# Variants of a nanobody designed against orotate phosphoribosyltransferase

The target is orotate phosphoribosyltransferase from Methanosarcina acetivorans.

Target sequence: MSQSKPDTGNEIETQKQELIAALKACGAVRYGDFTLSSGKKSKYYIDIKKASTDPKTLKIIARQAALRVKEMGVGTVAGVELGGVPLATAVSLETGLPLLIVRKSVKEYGTKSRFVGDLRPEDRLVMLEDVTTSGGSVRDAIKVVRETGACVKYVITVVDREEGAKEKLKEADAELVPLVTASDLLK

Starting nanobody (VHH), numbered sequentially along the chain: QVQLVESGGGMVQPGGSLRLSCAASGFTVNKASMSWVRRAPGKGPEWVSTIYPNSNYKSYADSVKGRFTISRDNAKNTLYLQMNSLKPEDTALYYCTAKIYYYRGGILESKTYWGQGTQVTVSS

Here is the predicted structure of the unmutated complex.
């Protein structure tokens, strides 16, 4: 019978097309003529919060991200507050791996930790993001995690806008793993 | 207890080189996030570089990339900053810092320790 090994290249393209369709259907990706908050014109608009708050789309994201996570040899799934939290939570459930939340800042009262969840020296993590642009926010989160002695080699993003994040993360000895890129969306 | 003692500062002409050292005691440098931070006259602190625990991963401020190299010697428990192609803008008091993480009651917390600094002056 045809229980062949998965064809990773064909599966990734199929997954990509399924995700793009879901992002369009839930309104997370729209095409048209837009004026961005920067004043620049764009042929598309991306709002991944529409996907991460839609159960059907979030499940698709989580399943596809989980397939990538299984190849990474990591023991923890992390997300940066707030956009990464729904994603990392869903991937944590899908993989059975512990969840770590990385806060943007430490509050002056209440909890003093940058982390929600357990983090041990030499733990191996993957970071989840909803959208990467320049990569500055996720690079900052990676630094905070690495200060504890934990290892972060991979960042999975739902959409990479191809605005420098790949190069910035590579400089930080991390690999950006986009589920979809801006180039994919414009085809 | 935890101590950080910087050395190797001095006066150098533009284009010159210096190597800063930071002798650490009370902890193992490989187990801390070790950084250099500098303070130029009339300015606030500026992060320069970090070397991370349990690895040789390093990060640098854009202003020093390609000119400065952070390193550590675990046997001597010492942190270094090799500074090449020095510019007048590099004139500052350079501090060694150590950020050490601890578990307290199931919560991961940290404490940052500072040395007293070593002066680097780049001028003709």
């Amino acid at each position: 019978m045809s229980q062949s090994k998965p064809d990773t290249g064909n599966e990734i393209e199929t997954q990509k097309q399924e995700l793009i369709a879901a992002l369009k259907a839930c309104g997370a990706v729209r095409y048209g003529d837009f004026t961005l908050s920067s004043g620049k014109k764009s042929k598309y608009y991306i709002d991944i919060k529409k996907a991460s708050t839609d159960p059907k789309t979030l499940k698709i994201i989580a399943r596809q991200a989980a397939l990538r996570v299984k190849e990474m040899g990591v023991g923890t799934v992390a997300g940066v507050e707030l956009g990464g939290v729904p994603l990392a939570t869903a991937v944590s459930l899908e993989t059975g791996l512990p969840l770590l939340i990385v806060r943007k800042s430490v509050k002056e009262y209440g909890t003093k930790s940058r982390f929600v969840g357990d983090l041990r020296p030499e733990d191996r993590l993957v970071m989840l993001e909803d959208v990467t642009t320049s990569g500055g926010s996720v690079r900052d989160a990676i630094k905070v995690v690495r200060e504890t002695g934990a290892c972060v080699k991979y960042v999975i993003t739902v959409v990479d806008r191809e605005e420098g994040a790949k190069e910035k993360l590579k400089e930080a000895d991390a690999e950006l793993v986009p589920l979809v890129t801006a180039s994919d969306l414009l085809k | 207890q935890v101590q950080l003692v910087e050395s190797g500062g001095g006066m150098v002409q533009p284009g010159g080189s210096l190597r800063l050292s930071c002798a650490a005691s009370g902890f193992t440098v490989n187990k801390a996030s070790m950084s250099w931070v500098r303070r130029a006259p009339g300015k606030g602190p500026e992060w320069v570089s970090t070397i991370y625990p349990n690895s040789n991963y390093k990060s640098y401020a854009d202003s020093v990339k390609g000119r400065f190299t952070i390193s550590r010697d675990n046997a001597k428990n010492t942190l270094y900053l090799q500074m090449n192609s020095l510019k007048p803008e590099d004139t500052a008091l350079y501090y060694c810092t150590a950020k050490i993480y601890y578990y307290r009651g199931g919560i991961l917390e940290s404490k940052t320790y500072w040395g007293q600094g070593t002066q680097v002056t780049v001028s003709s």

All structures and binding effects described here are computed estimates, which only experiments could confirm.

1. Y103R, in CDR3, gives a better predicted binder than the starting design. The tyrosine lies against target L119 and R120, with hydrogen bonds to R120 and the L119 backbone. Arginine keeps the backbone bond and forms a salt bridge with target D118, while binder N54 comes into contact with target E122. Pairing with the acidic D118 probably outweighs the lost ring packing. The mutation is carried forward.

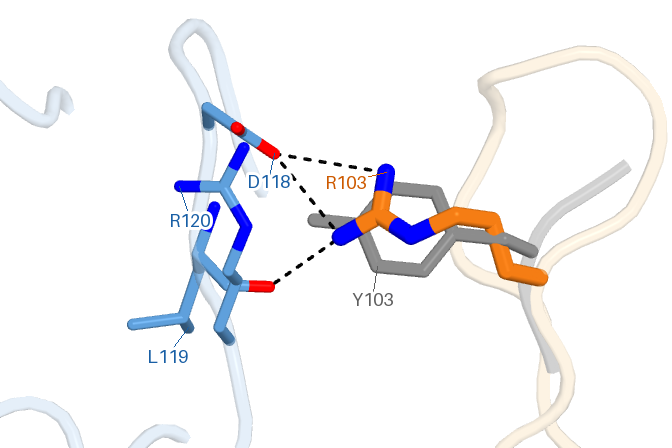
Y103R, with the old side chain in gray, the new one in orange and target D118, L119 and R120 in blue. These views use one predicted model apiece and draw its polar contacts as dashes; only those that persist from model to model count as bonds in the text.

2. With N54Y, in CDR2, predicted affinity rises. The asparagine rests on target E122 alone, whereas the tyrosine also covers the neighboring P121. Aromatic rings often sit well against proline, and broader coverage of this target loop is a likely source of the gain. N54Y joins Y103R in the best design so far.

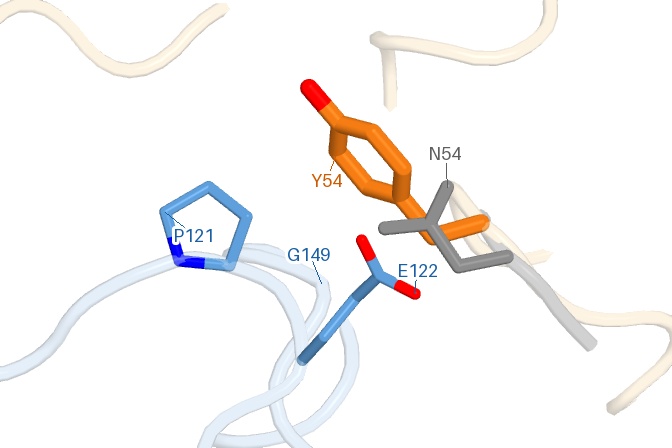
N54Y beside target P121, E122 and G149.

3. L108Q, in CDR3, makes the modelled interaction much weaker. The leucine nestles against target F115, L119 and T148, and its backbone hydrogen-bonds to target S113. Glutamine only grazes S113, F115 and L119, and the binder shifts position. Binder K99 and Y101 lose their packing against target E147 and F115, respectively, and binder R103 loses its bond to the target L119 backbone. A polar amide seems ill suited to this largely hydrophobic patch, where leucine may anchor the whole loop. L108 stays.

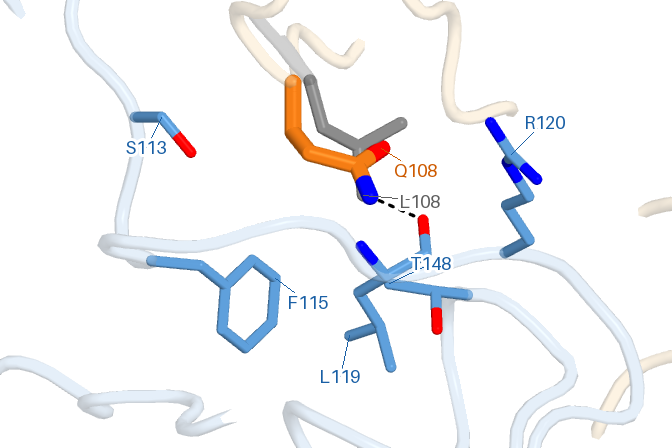
L108Q among target S113, F115, L119, R120 and T148.

4. Computed binding goes down sharply with S33M, in CDR1. Both serine and methionine touch target E147, but binder Y101 loses its contact with target F115. The long side chain may crowd its neighbors against the target helix, although the contacts alone do not account for so large a drop. The mutation is discarded.

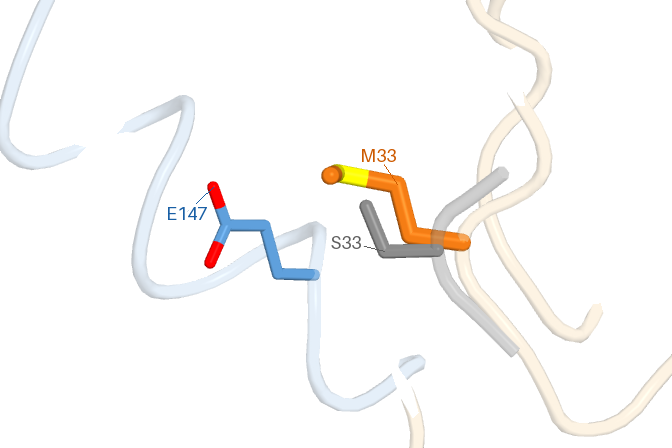
S33M and target E147.

5. S33A, at the same CDR1 position, is a better predicted binder than the best design so far. Alanine meets target E147 as serine does, so no new contact explains the gain. Taken with the methionine result, this suggests a tight space that suits a small side chain and has little use for a hydroxyl. S33A is kept alongside N54Y and Y103R.

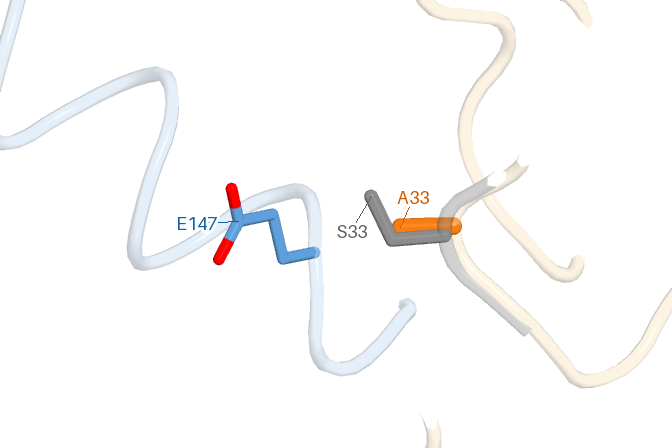
S33A next to target E147.

6. Y57V, in CDR2, leaves predicted affinity about the same. The tyrosine lies against target R146 and D173, and the smaller valine reaches only R146. Neither the ring nor the D173 contact appears to contribute much. With no gain from the change, Y57 is retained.

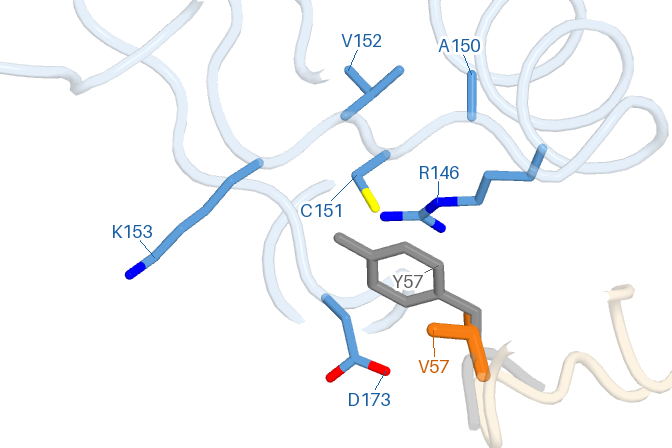
Y57V with target R146, A150 to K153, and D173.

7. Predicted affinity falls with K99A, in CDR3. The lysine runs alongside target E147 and forms a salt bridge with it, while alanine makes no lasting contact with the target. The likely cost is that E147, which several binder residues surround, is left without its countercharge. K99 stays.

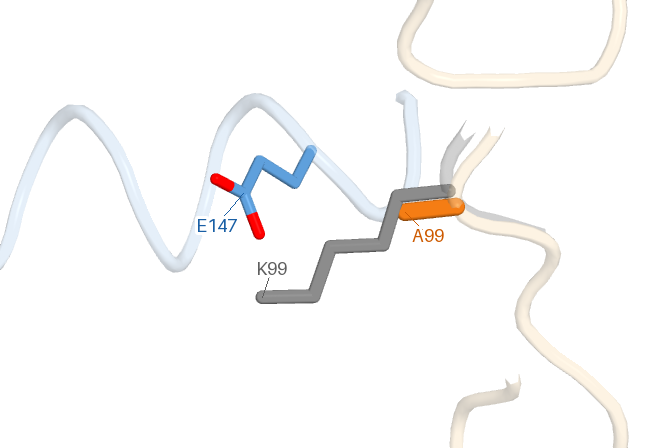
K99A shown with target E147.

8. Y54N, which restores the starting residue in CDR2, yields a poorer predicted binder. In the best design so far, the tyrosine spans target P121, E122 and G149, whereas asparagine merely brushes E122. This agrees with design 2 and suggests that the ring's coverage of the loop still matters with alanine at binder position 33. Y54 is kept.

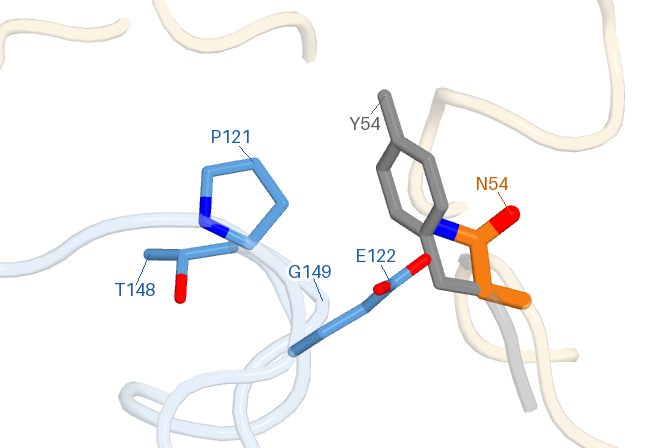
Y54N near target P121, E122, T148 and G149.

9. E109R, in CDR3, has little effect on computed binding. The glutamate leans on target K112. Arginine instead hydrogen-bonds to the backbone of target G110 and T111, and binder I107 gains a contact with target S113. These interactions may simply offset the one given up, or be worth little in competition with water. The mutation is not adopted.

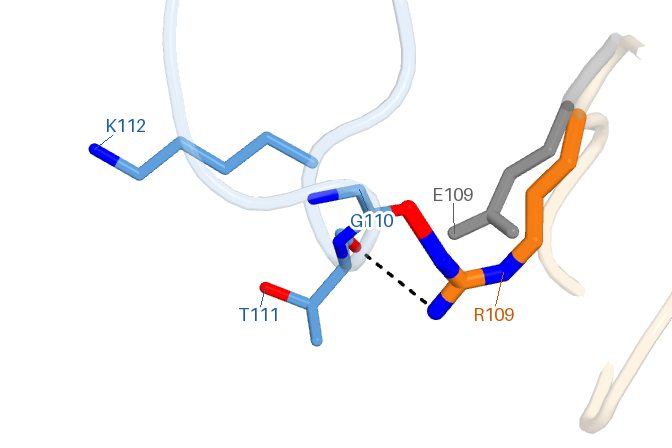
E109R alongside target G110, T111 and K112.

10. With E109W, at the same CDR3 site, the modelled interaction is about as strong as in the best design so far. Tryptophan keeps the glutamate's contact with target K112 and extends to T111. Covering more of this target loop apparently brings little reward, and binder E109 remains.

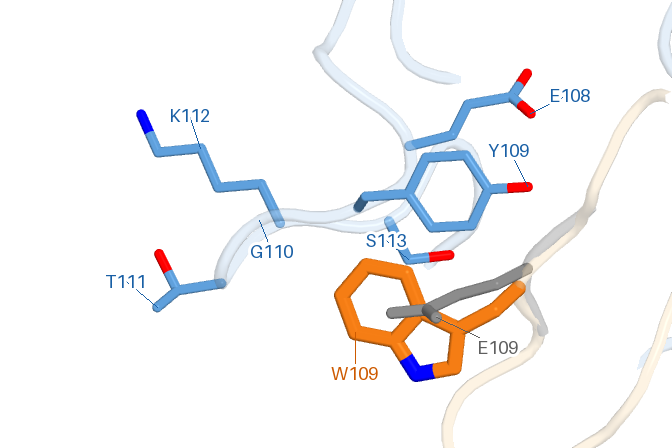
E109W and the target stretch from E108 to S113.

11. S59Y, in CDR2, is neither a better nor a poorer predicted binder. The serine scarcely reaches target K143. Tyrosine settles against target K143 and A172 and hydrogen-bonds to target R146 and the A172 backbone. The contacts would suggest a gain and do not explain its absence, though removing water from these polar groups may cost as much as the bonds return. S59 is retained.

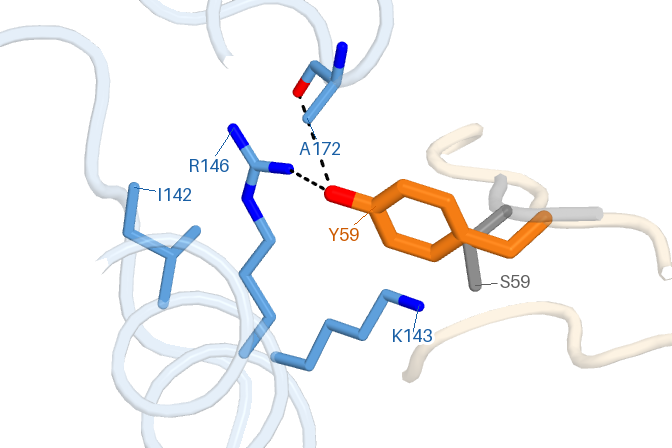
S59Y with target I142, K143, R146 and A172.

12. Predicted affinity holds steady with Y101H, in CDR3. The tyrosine contacts target F115, E147 and T148 and hydrogen-bonds to E147. Histidine gives up F115 but still lies against the other two, and it bonds to the E147 backbone. A smaller ring that can donate a hydrogen bond seems an adequate substitute. The best design so far keeps Y101.

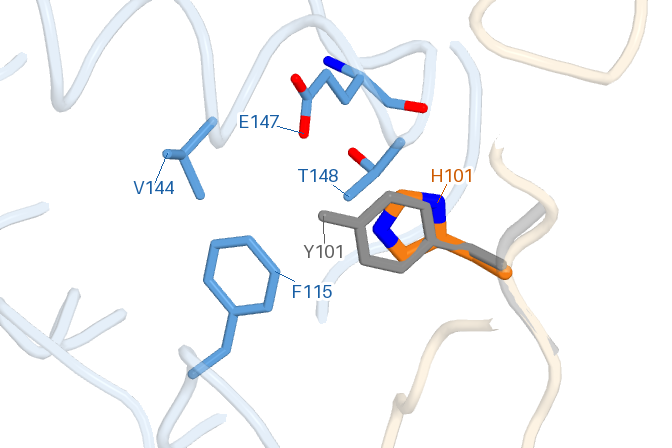
Y101H among target F115, V144, E147 and T148.

13. Y52D, in CDR2, weakens the modelled interaction. The tyrosine stretches across K143, R146 and E147 on a target helix. Aspartate touches only R146, and a new contact between binder Y57 and target A172 does not make up the difference. The loss probably reflects reduced packing, perhaps compounded by a negative charge near target E147. The mutation is dropped.

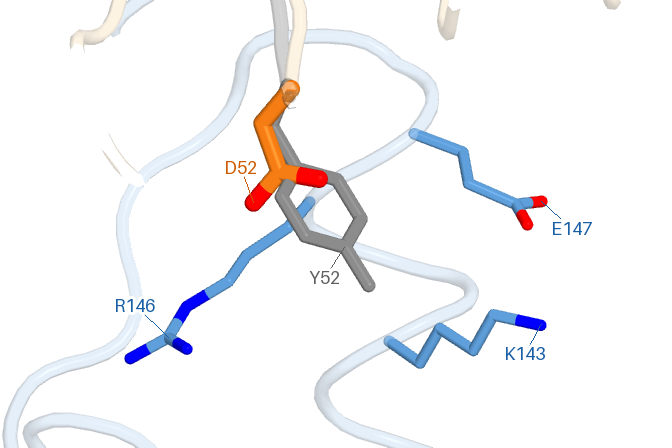
Y52D beside target K143, R146 and E147.

14. Computed binding is essentially unchanged by E109D, in CDR3. Aspartate keeps the negative charge, but the shorter side chain loses the contact with target K112 and finds no stable replacement. Together with the arginine and tryptophan variants, this implies that the position adds little to the interface. Binder E109 stays.

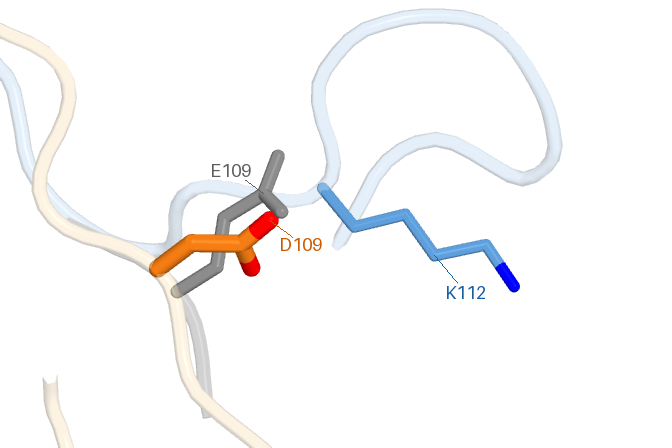
E109D shown with target K112.

15. Y52E, in CDR2, is a far poorer predicted binder than the best design so far. The tyrosine covers target K143, R146 and E147, but the glutamate variant cannot be placed reliably on the target, so its contacts are unknown. Both acidic replacements fare badly despite the nearby target lysine and arginine, which suggests that ring packing counts for more here than charge pairing. Why glutamate does worse than aspartate is unclear. Y52 is kept.

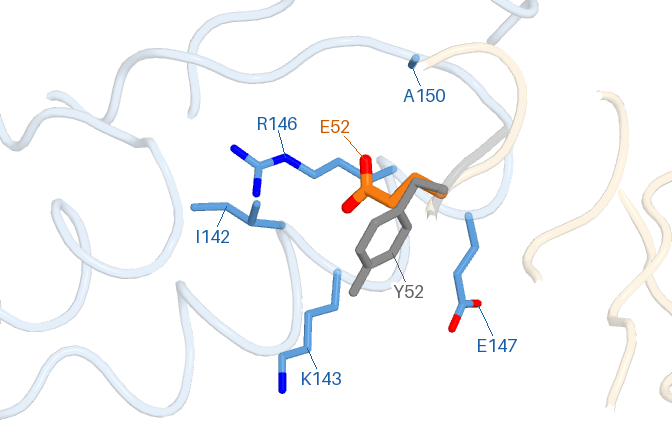
Y52E, laid onto the earlier design's pose, with target I142, K143, R146, E147 and A150.

16. Y57M, in CDR2, makes no appreciable difference to predicted affinity. Methionine preserves the tyrosine's contact with target R146 and loses the one with target D173, just as valine does. Uncharged side chains of quite different shapes seem able to serve against R146. The mutation is not carried forward.

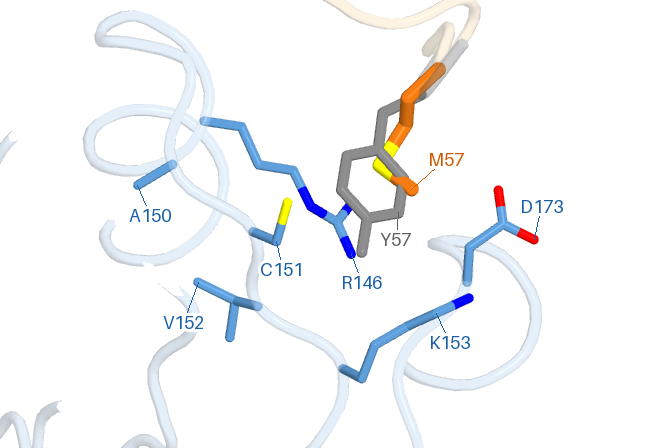
Y57M near target R146, A150 to K153, and D173.

The best design overall is design 5, which carries S33A+N54Y+Y103R. It is a far better predicted binder than the starting nanobody, and its interface is modelled with confidence.

Final sequence: QVQLVESGGGMVQPGGSLRLSCAASGFTVNKAAMSWVRRAPGKGPEWVSTIYPYSNYKSYADSVKGRFTISRDNAKNTLYLQMNSLKPEDTALYYCTAKIYYRRGGILESKTYWGQGTQVTVSS

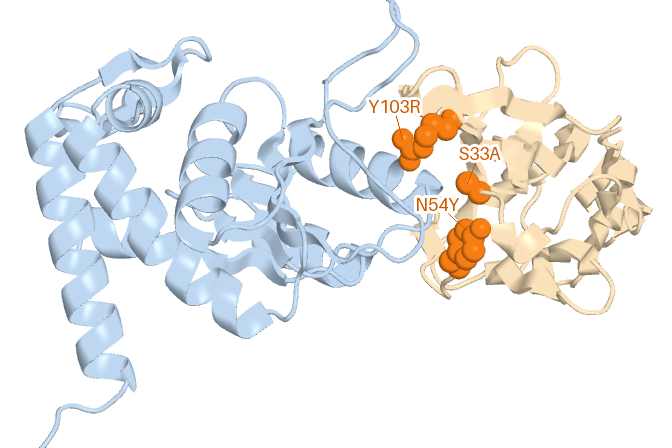
The whole final complex, with the target in pale blue, the binder in pale orange and the side chains of S33A+N54Y+Y103R as orange spheres.

The predictions favor a binder that fits closely around target E147 and its helix. That fit calls for a small residue at binder position 33, where alanine is the best of those tried, a tyrosine at 52 to lie across the helix, and a lysine at 99 to pair with the glutamate. Either tyrosine or histidine can supply the hydrogen-bonding ring at 101.

Along the adjoining target loop, the predictions favor a hydrophobic leucine at binder position 108 against target F115 and L119, an arginine at 103 to pair with target D118, and a tyrosine at 54 over target P121 and E122. Binder positions 57, 59 and 109 tolerate the substitutions tried, and extra contacts at the last two bring no computed gain. Binder P53 touches target E147 and G149, and binder framework residue K65 forms a salt bridge with target E171, but the importance of both is untested.

The changes to avoid, according to the predictions, are bulk at binder position 33, an acid at 52, a polar replacement such as glutamine at 108, and removal of the lysine at 99 or the ring at 54.